# Design review: a nanobody against a Fictibacillus polyketide cyclase / dehydrase and lipid transport protein

Target, the Fictibacillus polyketide cyclase / dehydrase and lipid transport protein (possibly a single domain): MKSLRTECVLPYPVDVVWKVISDTEKHALWNPQIVSIKGECNKGSSLSVCVRSPVGGGVPFRFKASVKDFDSGKKLAWTGGIPGIMTGYHYWELTGLGDQTRVVQGEVFTGLFTSVLSQKRIDTMRPAYESANTGLEDYLKRHF

Starting nanobody, numbered sequentially like the target: EVQLVESGGGLVQAGGSLRLSCVASGITYNLFVMAWYRQPPGNERDWVATILLELTKAADSVKGRFTVSRDNAKNTLYLQMNSLEPEDTATYYCWDADNKIWGQGTLVTVSS

In silico complex, binder last:
């Protein structure tokens, strides 16, 4: 089991931040990793996620994801991949801090393929997750 | 709709090499997880190798002899098969893990 975790504090109340994060069909407007997300975002629902190539340039990648957590104002998480072989548990966790919000975004990798997923490879993924956090803040500035 | 088409199968002598290809068509994106399976005559379909992004794993029976790779620009999955043995004789199938779609298969025959 290997993981990646990012954190930021945004100067917006949690309800405002949650409204943006939970509207998965609009993620492409602010998250530079996302080309599109389609489907209903409810626990147990399936999403079609199209992402920019995580290895740079080229043709985007598409996968199906299952929404695992949808806890209003607190957590959105989904999993993609092949159970047992490798799954990515992608999550957003929010903590209200009065007029601010702590946002934790990360990925937990499980399955047999974690044995070939090096810490060096995970470290190369971090900037893309950080750019999603920056995109979220920029979007909030434009619309709230 | 995604369609997978395998090619590169044929007759080869033991100890020889072949490279199989699987082209994914009908889409403008790459598939996240793809795999090779094989079905020996009269037997079940067996897992050979999987690629997830750039990460790969292969079955113990082919480890060190078979290498899976892909060309994301061409939306093409490859299986490089070296040091072939008669036991490798099978129809080889490409598989899209997300949509659970199979190709039509390509026959590999390894003669002793």
């Amino acid at each position: 089991m290997k993981s990646l975790r990012t954190e930021c504090v945004l100067p917006y109340p949690v309800d405002v931040v949650w409204k943006v994060i939970s509207d998965t069909e609009k993620h492409a407007l602010w998250n530079p990793q996302i080309v599109s997300i389609k489907g209903e975002c409810n626990k147990g629902s399936s999403l079609s996620v199209c992402v920019r190539s995580p290895v740079g340039g080229g043709v985007p990648f598409r996968f199906k994801a299952s929404v695992k957590d949808f806890d209003s104002g607190k957590k959105l998480a989904w999993t993609g991949g092949i159970p047992g072989i490798m799954t990515g548990y992608h999550y957003w966790e929010l903590t209200g801090l009065g007029d601010q919000t702590r946002v934790v975004q990360g990925e937990v990798f499980t399955g047999l393929f974690t044995s070939v997923l090096s810490q060096k490879r995970i470290d190369t993924m971090r900037p893309a997750y950080e750019s999603a956090n920056t995109g979220l803040e920029d979007y909030l500035k434009r619309h709230f | 709709e995604v369609q997978l088409v395998e090619s590169g199968g044929g007759l080869v002598q033991a100890g020889g090499s072949l490279r199989l290809s699987c082209v994914a068509s009908g889409i403008t994106y790459n598939l996240f997880v793809m795999a090779w399976y094989r079905q020996p005559p009269g037997n079940e379909r067996d897992w050979v190798a999987t690629i997830l992004l750039e990460l790969t794993k292969a079955a113990d029976s082919v480890k060190g002899r078979f290498t899976v790779s892909r060309d994301n620009a061409k939306n093409t999955l490859y299986l490089q098969m070296n040091s072939l043995e008669p036991e490798d004789t099978a129809t080889y199938y490409c598989w899209d893990a997300d949509n659970k779609i199979w190709g039509q298969g390509t026959l590999v025959t390894v003669s002793s």

All structures and outcomes here were computed, and none was measured.

## N30A, L52V and L53F

Carrying N30A, L52V and L53F, the binder formed a stronger predicted interaction than the starting design. In CDR1, A30 gave up asparagine's contacts with target V59 but kept the backbone hydrogen bonds to P60 and R62 and the packing against F61. In CDR2, V52 still met target M86 and F113, and F53 still met P54 and F61.

Elsewhere, binder F32 reached target G81 and framework R70 reached target F61, while binder D98 lost its contacts with target F63 and K64. No single change could take the credit. This candidate became the working design.

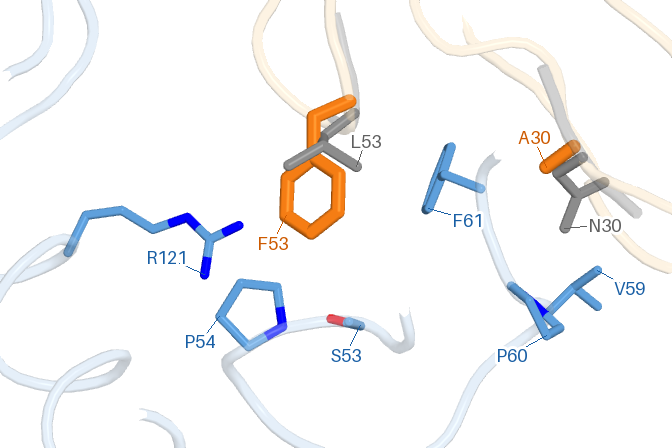
N30A and L53F beside target P54, V59, P60 and F61, with old side chains gray, new ones orange and target residues blue. Here and below, any dashes link polar atoms that lie close in one sampled model; the text counts only contacts that most of the models share.

## A30Y

A30Y weakened predicted binding. The tyrosine lay against target V59 and F61, but the backbone hydrogen bond to target R62 disappeared, as did binder R70's contact with F61. A bulky ring probably fitted poorly where the two backbones ran close together. The working design kept A30.

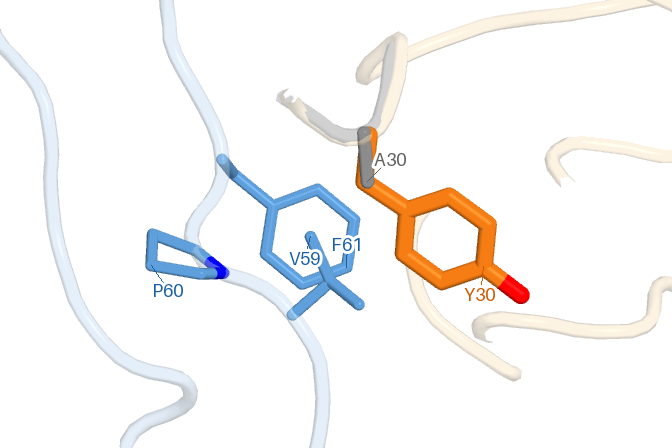
A30Y beside target V59, P60 and F61.

## L55I, T56S and A97V

Predicted binding strength for the candidate with L55I, T56S and A97V was far lower than for the working design. Binder L55 had rested on a hydrophobic patch of target M86, F113, V116 and L117, whereas T56 and A97 had only grazed the target. The candidate could not be placed reliably, leaving no new contacts to explain the drop, and it was set aside.

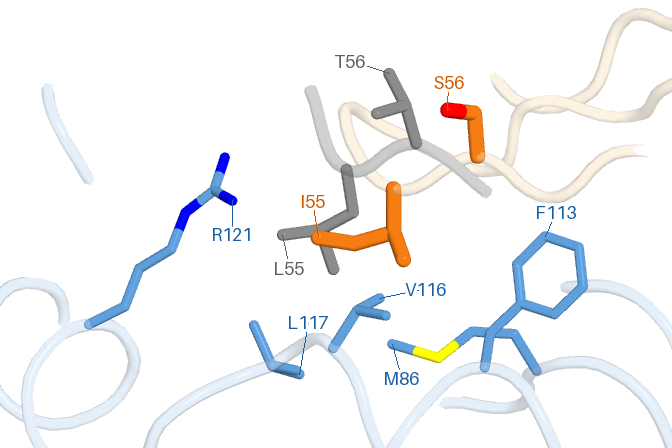
L55I and T56S near target M86, F113, V116 and L117.

## F32I

On this prediction, F32I made binding about as strong as before. This CDR1 position exchanged contact with target G81 for packing against F61 and F63, suggesting that another hydrophobic side chain could find comparable support nearby. The working design retained F32.

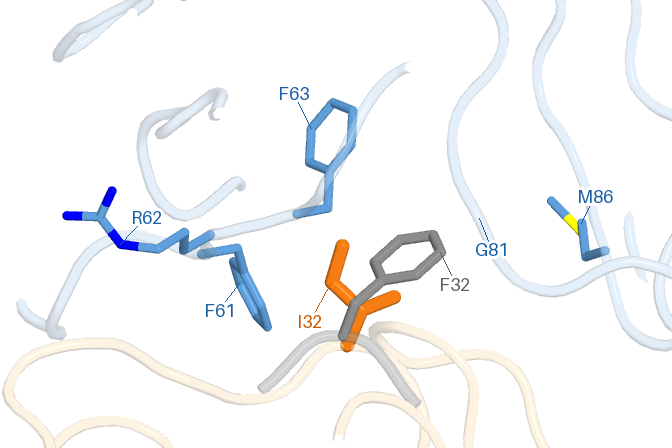
F32I near target F61, F63 and G81.

## L31P, E54D and D98Q

With L31P, E54D and D98Q, the binder formed a stronger modelled interaction than the working design. P31, like the leucine, only brushed target F61, and the shorter D54 preserved the salt bridge to target R121. In CDR3, Q98 made a hydrogen bond to the backbone of target R62, a residue the aspartate had scarcely reached.

Binder I27 gained packing against target V59, and binder Y29 against C50 and P60, although binder L55 lost M86 and F113. Proline restricts the backbone and may have settled CDR1, but its effect was not isolated. All three changes were carried forward.

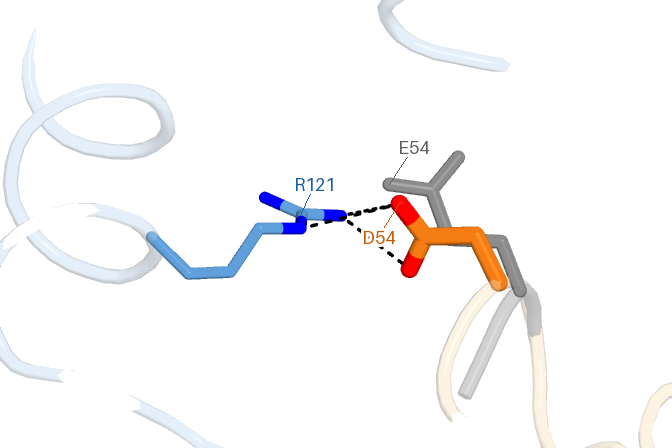
E54D beside target R121.

## T28V, A30Y and K57R

T28V, A30Y and K57R greatly weakened computed binding. Binder position 28 stayed peripheral. Y30 met target V59 but lost alanine's backbone hydrogen bond to P60 and its packing against F61. R57 kept the contact with target F113 and the hydrogen bond to S115, without lysine's packing against L112 and V116. A30Y had already hurt on its own and probably contributed again. None of the changes was kept.

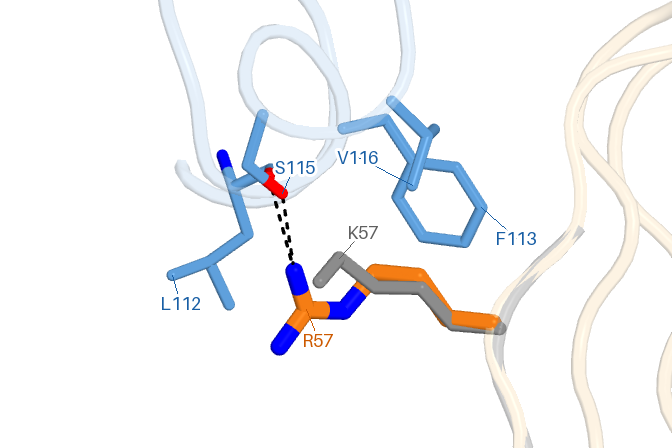
K57R beside target L112, F113, S115 and V116.

## T28D, F32M and A97V

Predicted binding strength with T28D, F32M and A97V seemed level with the working design. D28 remained at the rim, while M32 and V97 turned glancing contacts into packing against target G81 and I82, respectively. Binder I27 lost target V59, and binder Y29 lost C50 and P60. The gains and losses may have cancelled, and the working design stayed as it was.

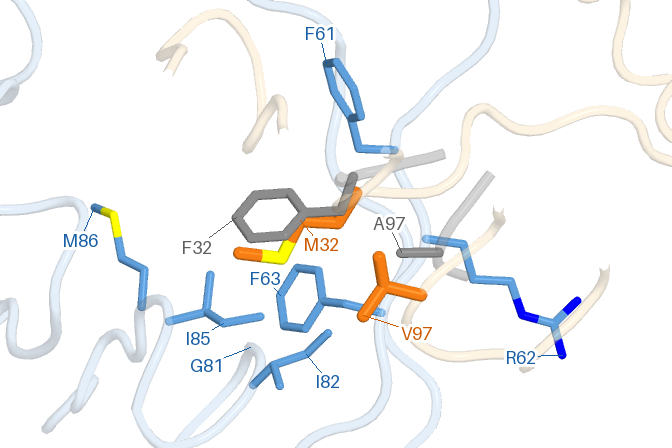
F32M and A97V near target F61, G81 and I82.

## V33G

On this prediction, V33G made binding weaker. The CDR1 valine had packed against target I82, which glycine hardly reached. Other contacts shifted too: binder Q98 lost its hydrogen bond to target R62, and framework N72 moved from target F61 to V59. Removing the side chain probably cost hydrophobic contact and may have loosened the backbone. V33 was retained.

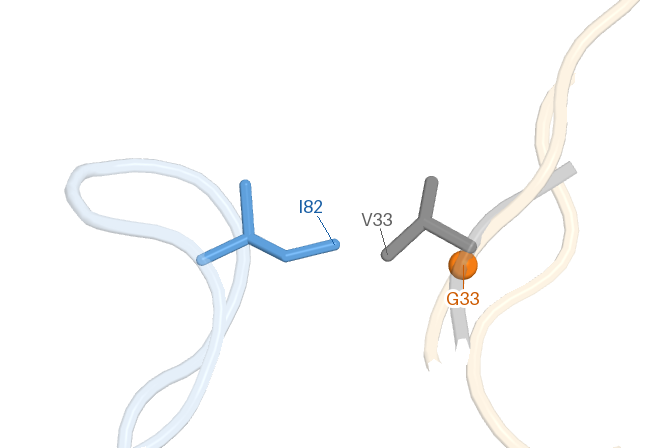
V33G beside target I82.

## I27D, T28S and L55M

Carrying I27D, T28S and L55M, the binder formed a far weaker predicted interaction than the working design. D27 found no steady partner where isoleucine had met target V59, and S28 remained marginal. M55 kept target L117 but exchanged V116 for R121. Binder A30 regained its backbone hydrogen bond to target R62, yet poorer hydrophobic packing at either position 27 or 55 may have outweighed it. The candidate was dropped.

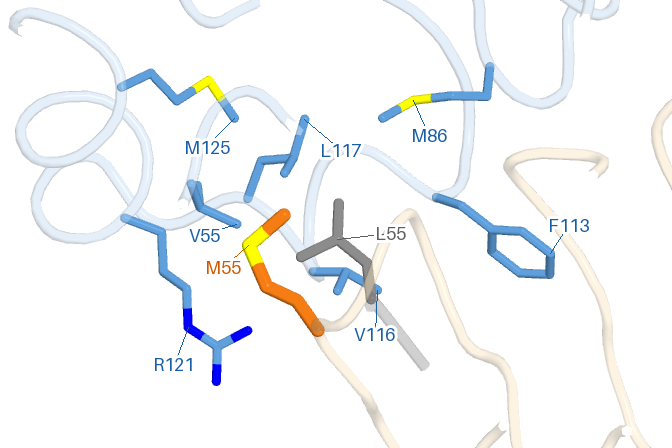
L55M near target V116, L117 and R121.

## Y29F, T50V and T56S

Y29F, T50V and T56S sharply weakened modelled binding. Each new residue kept its predecessor's target partners: C50, P60 and R62 for F29, F113 for V50, and a light touch on F113 and V116 for S56. Nearby, binder V52 lost target M86, and binder K57 lost its hydrogen bond to target S115. The hydroxyls of Y29 and T50 may have mattered, but the contacts did not fully explain so large a drop. The changes were discarded.

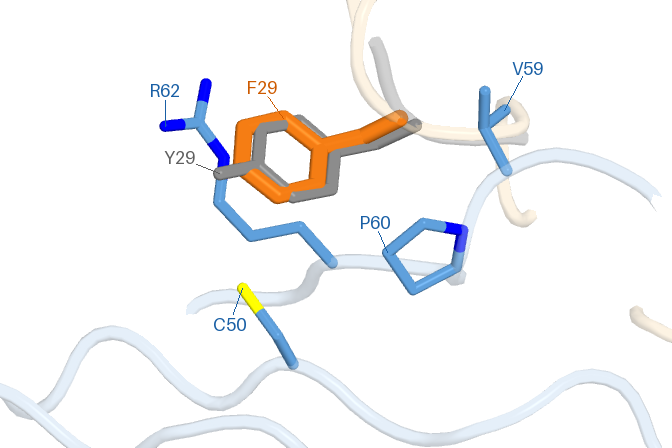
Y29F beside target C50, P60 and R62.

## Y29R, V33I and T56S

Expected binding strength with Y29R, V33I and T56S was far below that of the working design. R29 lost target C50 and P60 and kept only R62, bringing like charges together. I33 added target I85 to I82, S56 stayed marginal, and binder I27 lost target V59.

Losing the aromatic ring was a plausible cause. However, every candidate containing T56S had fared much worse, so that change could not be cleared. The working design was unchanged.

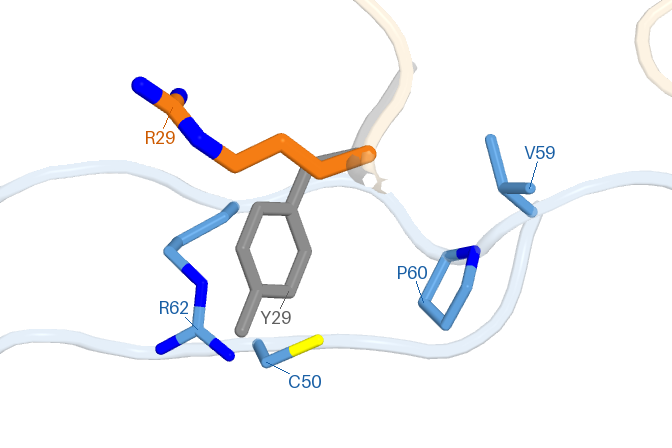
Y29R beside target C50, P60 and R62.

## L55K

On this prediction, L55K made binding far weaker. Leucine had rested against target V116 and L117, and with lysine no dependable arrangement of the complex emerged. As the only change, it suggested that this hydrophobic patch tolerated a charged side chain poorly. L55 stayed.

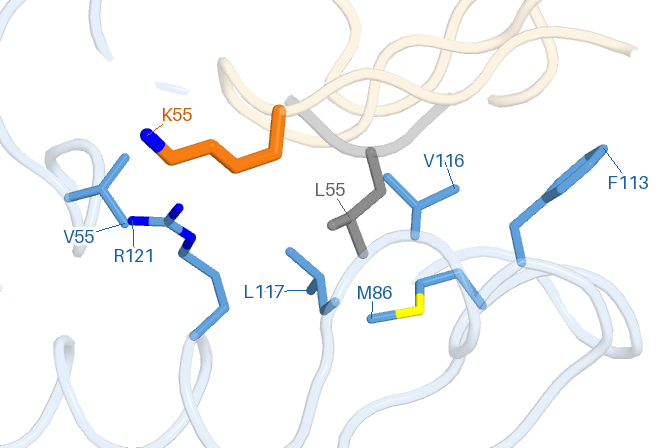
L55K near target V116, L117 and R121.

## T50V, D54Y and K57F

With T50V, D54Y and K57F, the binder formed a much weaker computed interaction than the working design. V50 still met target F113. Y54 traded the salt bridge with target R121 for a hydrogen bond to S53 and packing against P54 and F61. F57 spread over target M86, F113, V116 and L117 but lost L112 and the hydrogen bond to S115.

Binder W47 gained target F113 as binder V52 lost it, and binder L55 lost target V116. The new rings may have displaced useful neighbours while sacrificing polar contacts. The candidate was not kept.

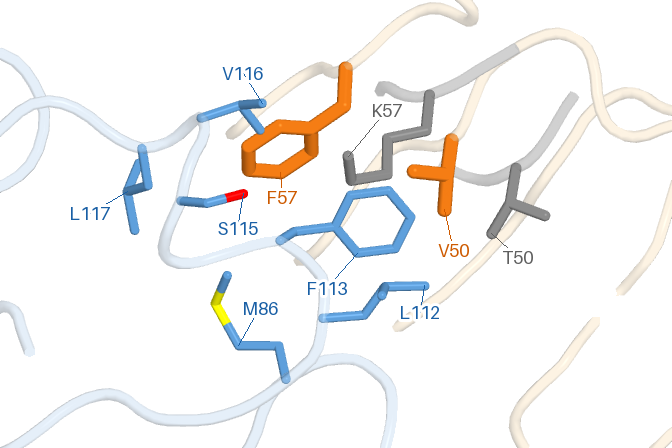
K57F and T50V near target M86, F113, S115 and V116.

## F53L

F53L strengthened predicted binding. Restoring the starting leucine preserved packing against target P54 and F61 and added V55, so the smaller aliphatic side chain probably fitted this loop better than a flat ring. The result also hinted that L53F had been a passenger in the first candidate's gain. This candidate became the working design.

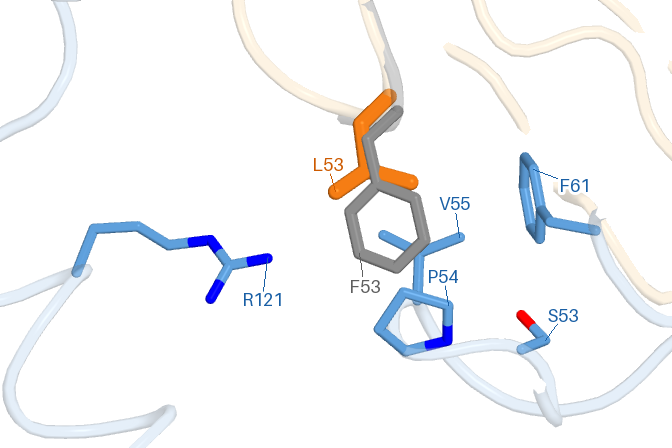
F53L beside target P54, V55 and F61.

## T28A, F32W and K57F

Modelled binding strength with T28A, F32W and K57F was far lower than for the working design, and the binder's placement was uncertain. T28 had been peripheral, F32 had met target F61 and F63, and K57 had lain along the target helix around S115. Tryptophan may have been too large for a site that accepted isoleucine and methionine, and phenylalanine could not supply lysine's hydrogen bond, but neither idea could be checked. The changes were dropped.

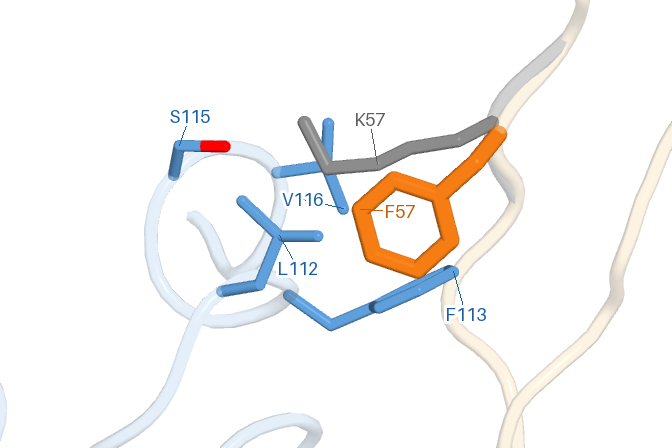
K57F, laid onto the earlier design's pose, near target L112, F113, S115 and V116.

## P31W, L53M and L55M

On this prediction, P31W, L53M and L55M made binding much weaker. W31 packed against target R62, where proline had only skimmed F61, and M55 added target F113 and R121. However, binder positions 53 and 54 both lost target V55, while binder I27 lost V59 and binder K57 lost L112. The added contacts apparently did not make a better fit, though the responsible change remained unclear. The working design stood.

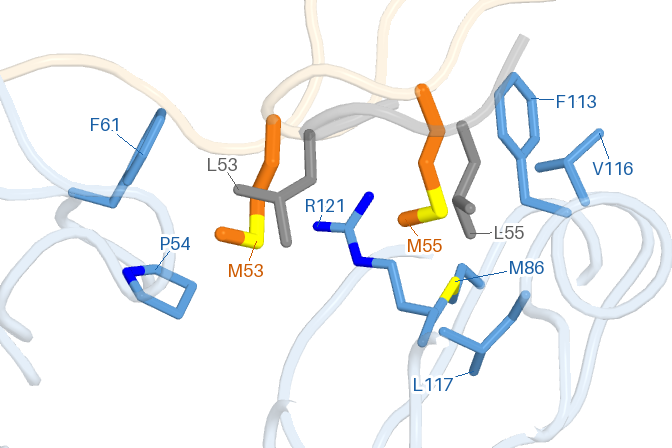
L55M and L53M near target P54, F61, F113, V116 and R121.

## A30T, V52I and L53F

Carrying A30T, V52I and L53F, the binder formed a far weaker predicted interaction than the working design. T30 kept target F61 but lost the backbone hydrogen bond to P60. I52 retained target M86 and F113, while F53 lost target P54 and V55. Among other losses, framework N72 no longer hydrogen-bonded to target S53. L53F reversed an isolated gain, and the branched threonine may have further disturbed the backbone pairing. The candidate was set aside.

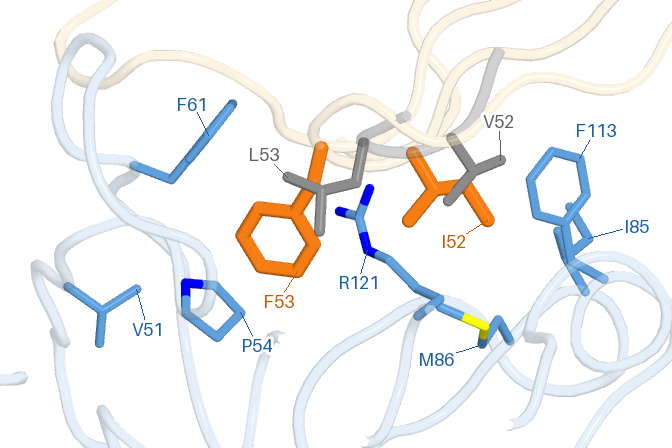
L53F and V52I near target P54, F61, M86 and F113.

## The final design: N30A, L31P, L52V, E54D and D98Q

The best design overall was the one produced by F53L. Its predicted binding was far stronger than that of the starting nanobody, and its interface was modelled with confidence.

Final sequence: EVQLVESGGGLVQAGGSLRLSCVASGITYAPFVMAWYRQPPGNERDWVATIVLDLTKAADSVKGRFTVSRDNAKNTLYLQMNSLEPEDTATYYCWDAQNKIWGQGTLVTVSS

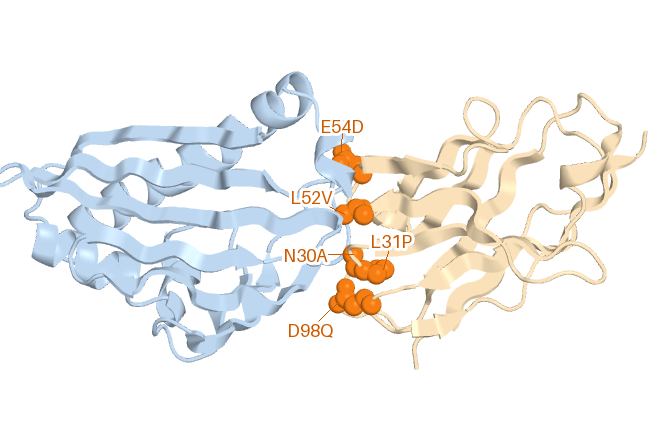
The whole final complex, with the target pale blue, the binder pale orange and side chains that differ from the start as orange spheres.

## What the predictions favored for this target

Along target V59 to F63, the predictions favored a close approach by CDR1. A small alanine at binder position 30 allowed a backbone hydrogen bond to target P60, while candidates with tyrosine or threonine there fared worse. Binder I27, Y29 and F32 supplied the surrounding packing, supported by framework R70 and N72. Binder position 32 accepted medium-sized hydrophobic residues, and position 33 did better with valine than glycine against target I82.

In CDR2, they favored aliphatic side chains: V52 against target M86 and F113, L53 against target P54, V55 and F61, and L55 against target V116 and L117. Beside these, binder T50 met target F113, the acidic D54 paired with target R121, and K57 combined helix packing with a hydrogen bond to target S115. Binder P31, D54 and Q98 were favored as a set.

The clearest things to avoid, each shown by a single change, were an aromatic ring at binder position 30 or 53, glycine at 33 and lysine at 55. Replacing binder I27, Y29, T50, T56 or K57, or removing the acid at 54, also accompanied large predicted losses, but only in combination with other changes.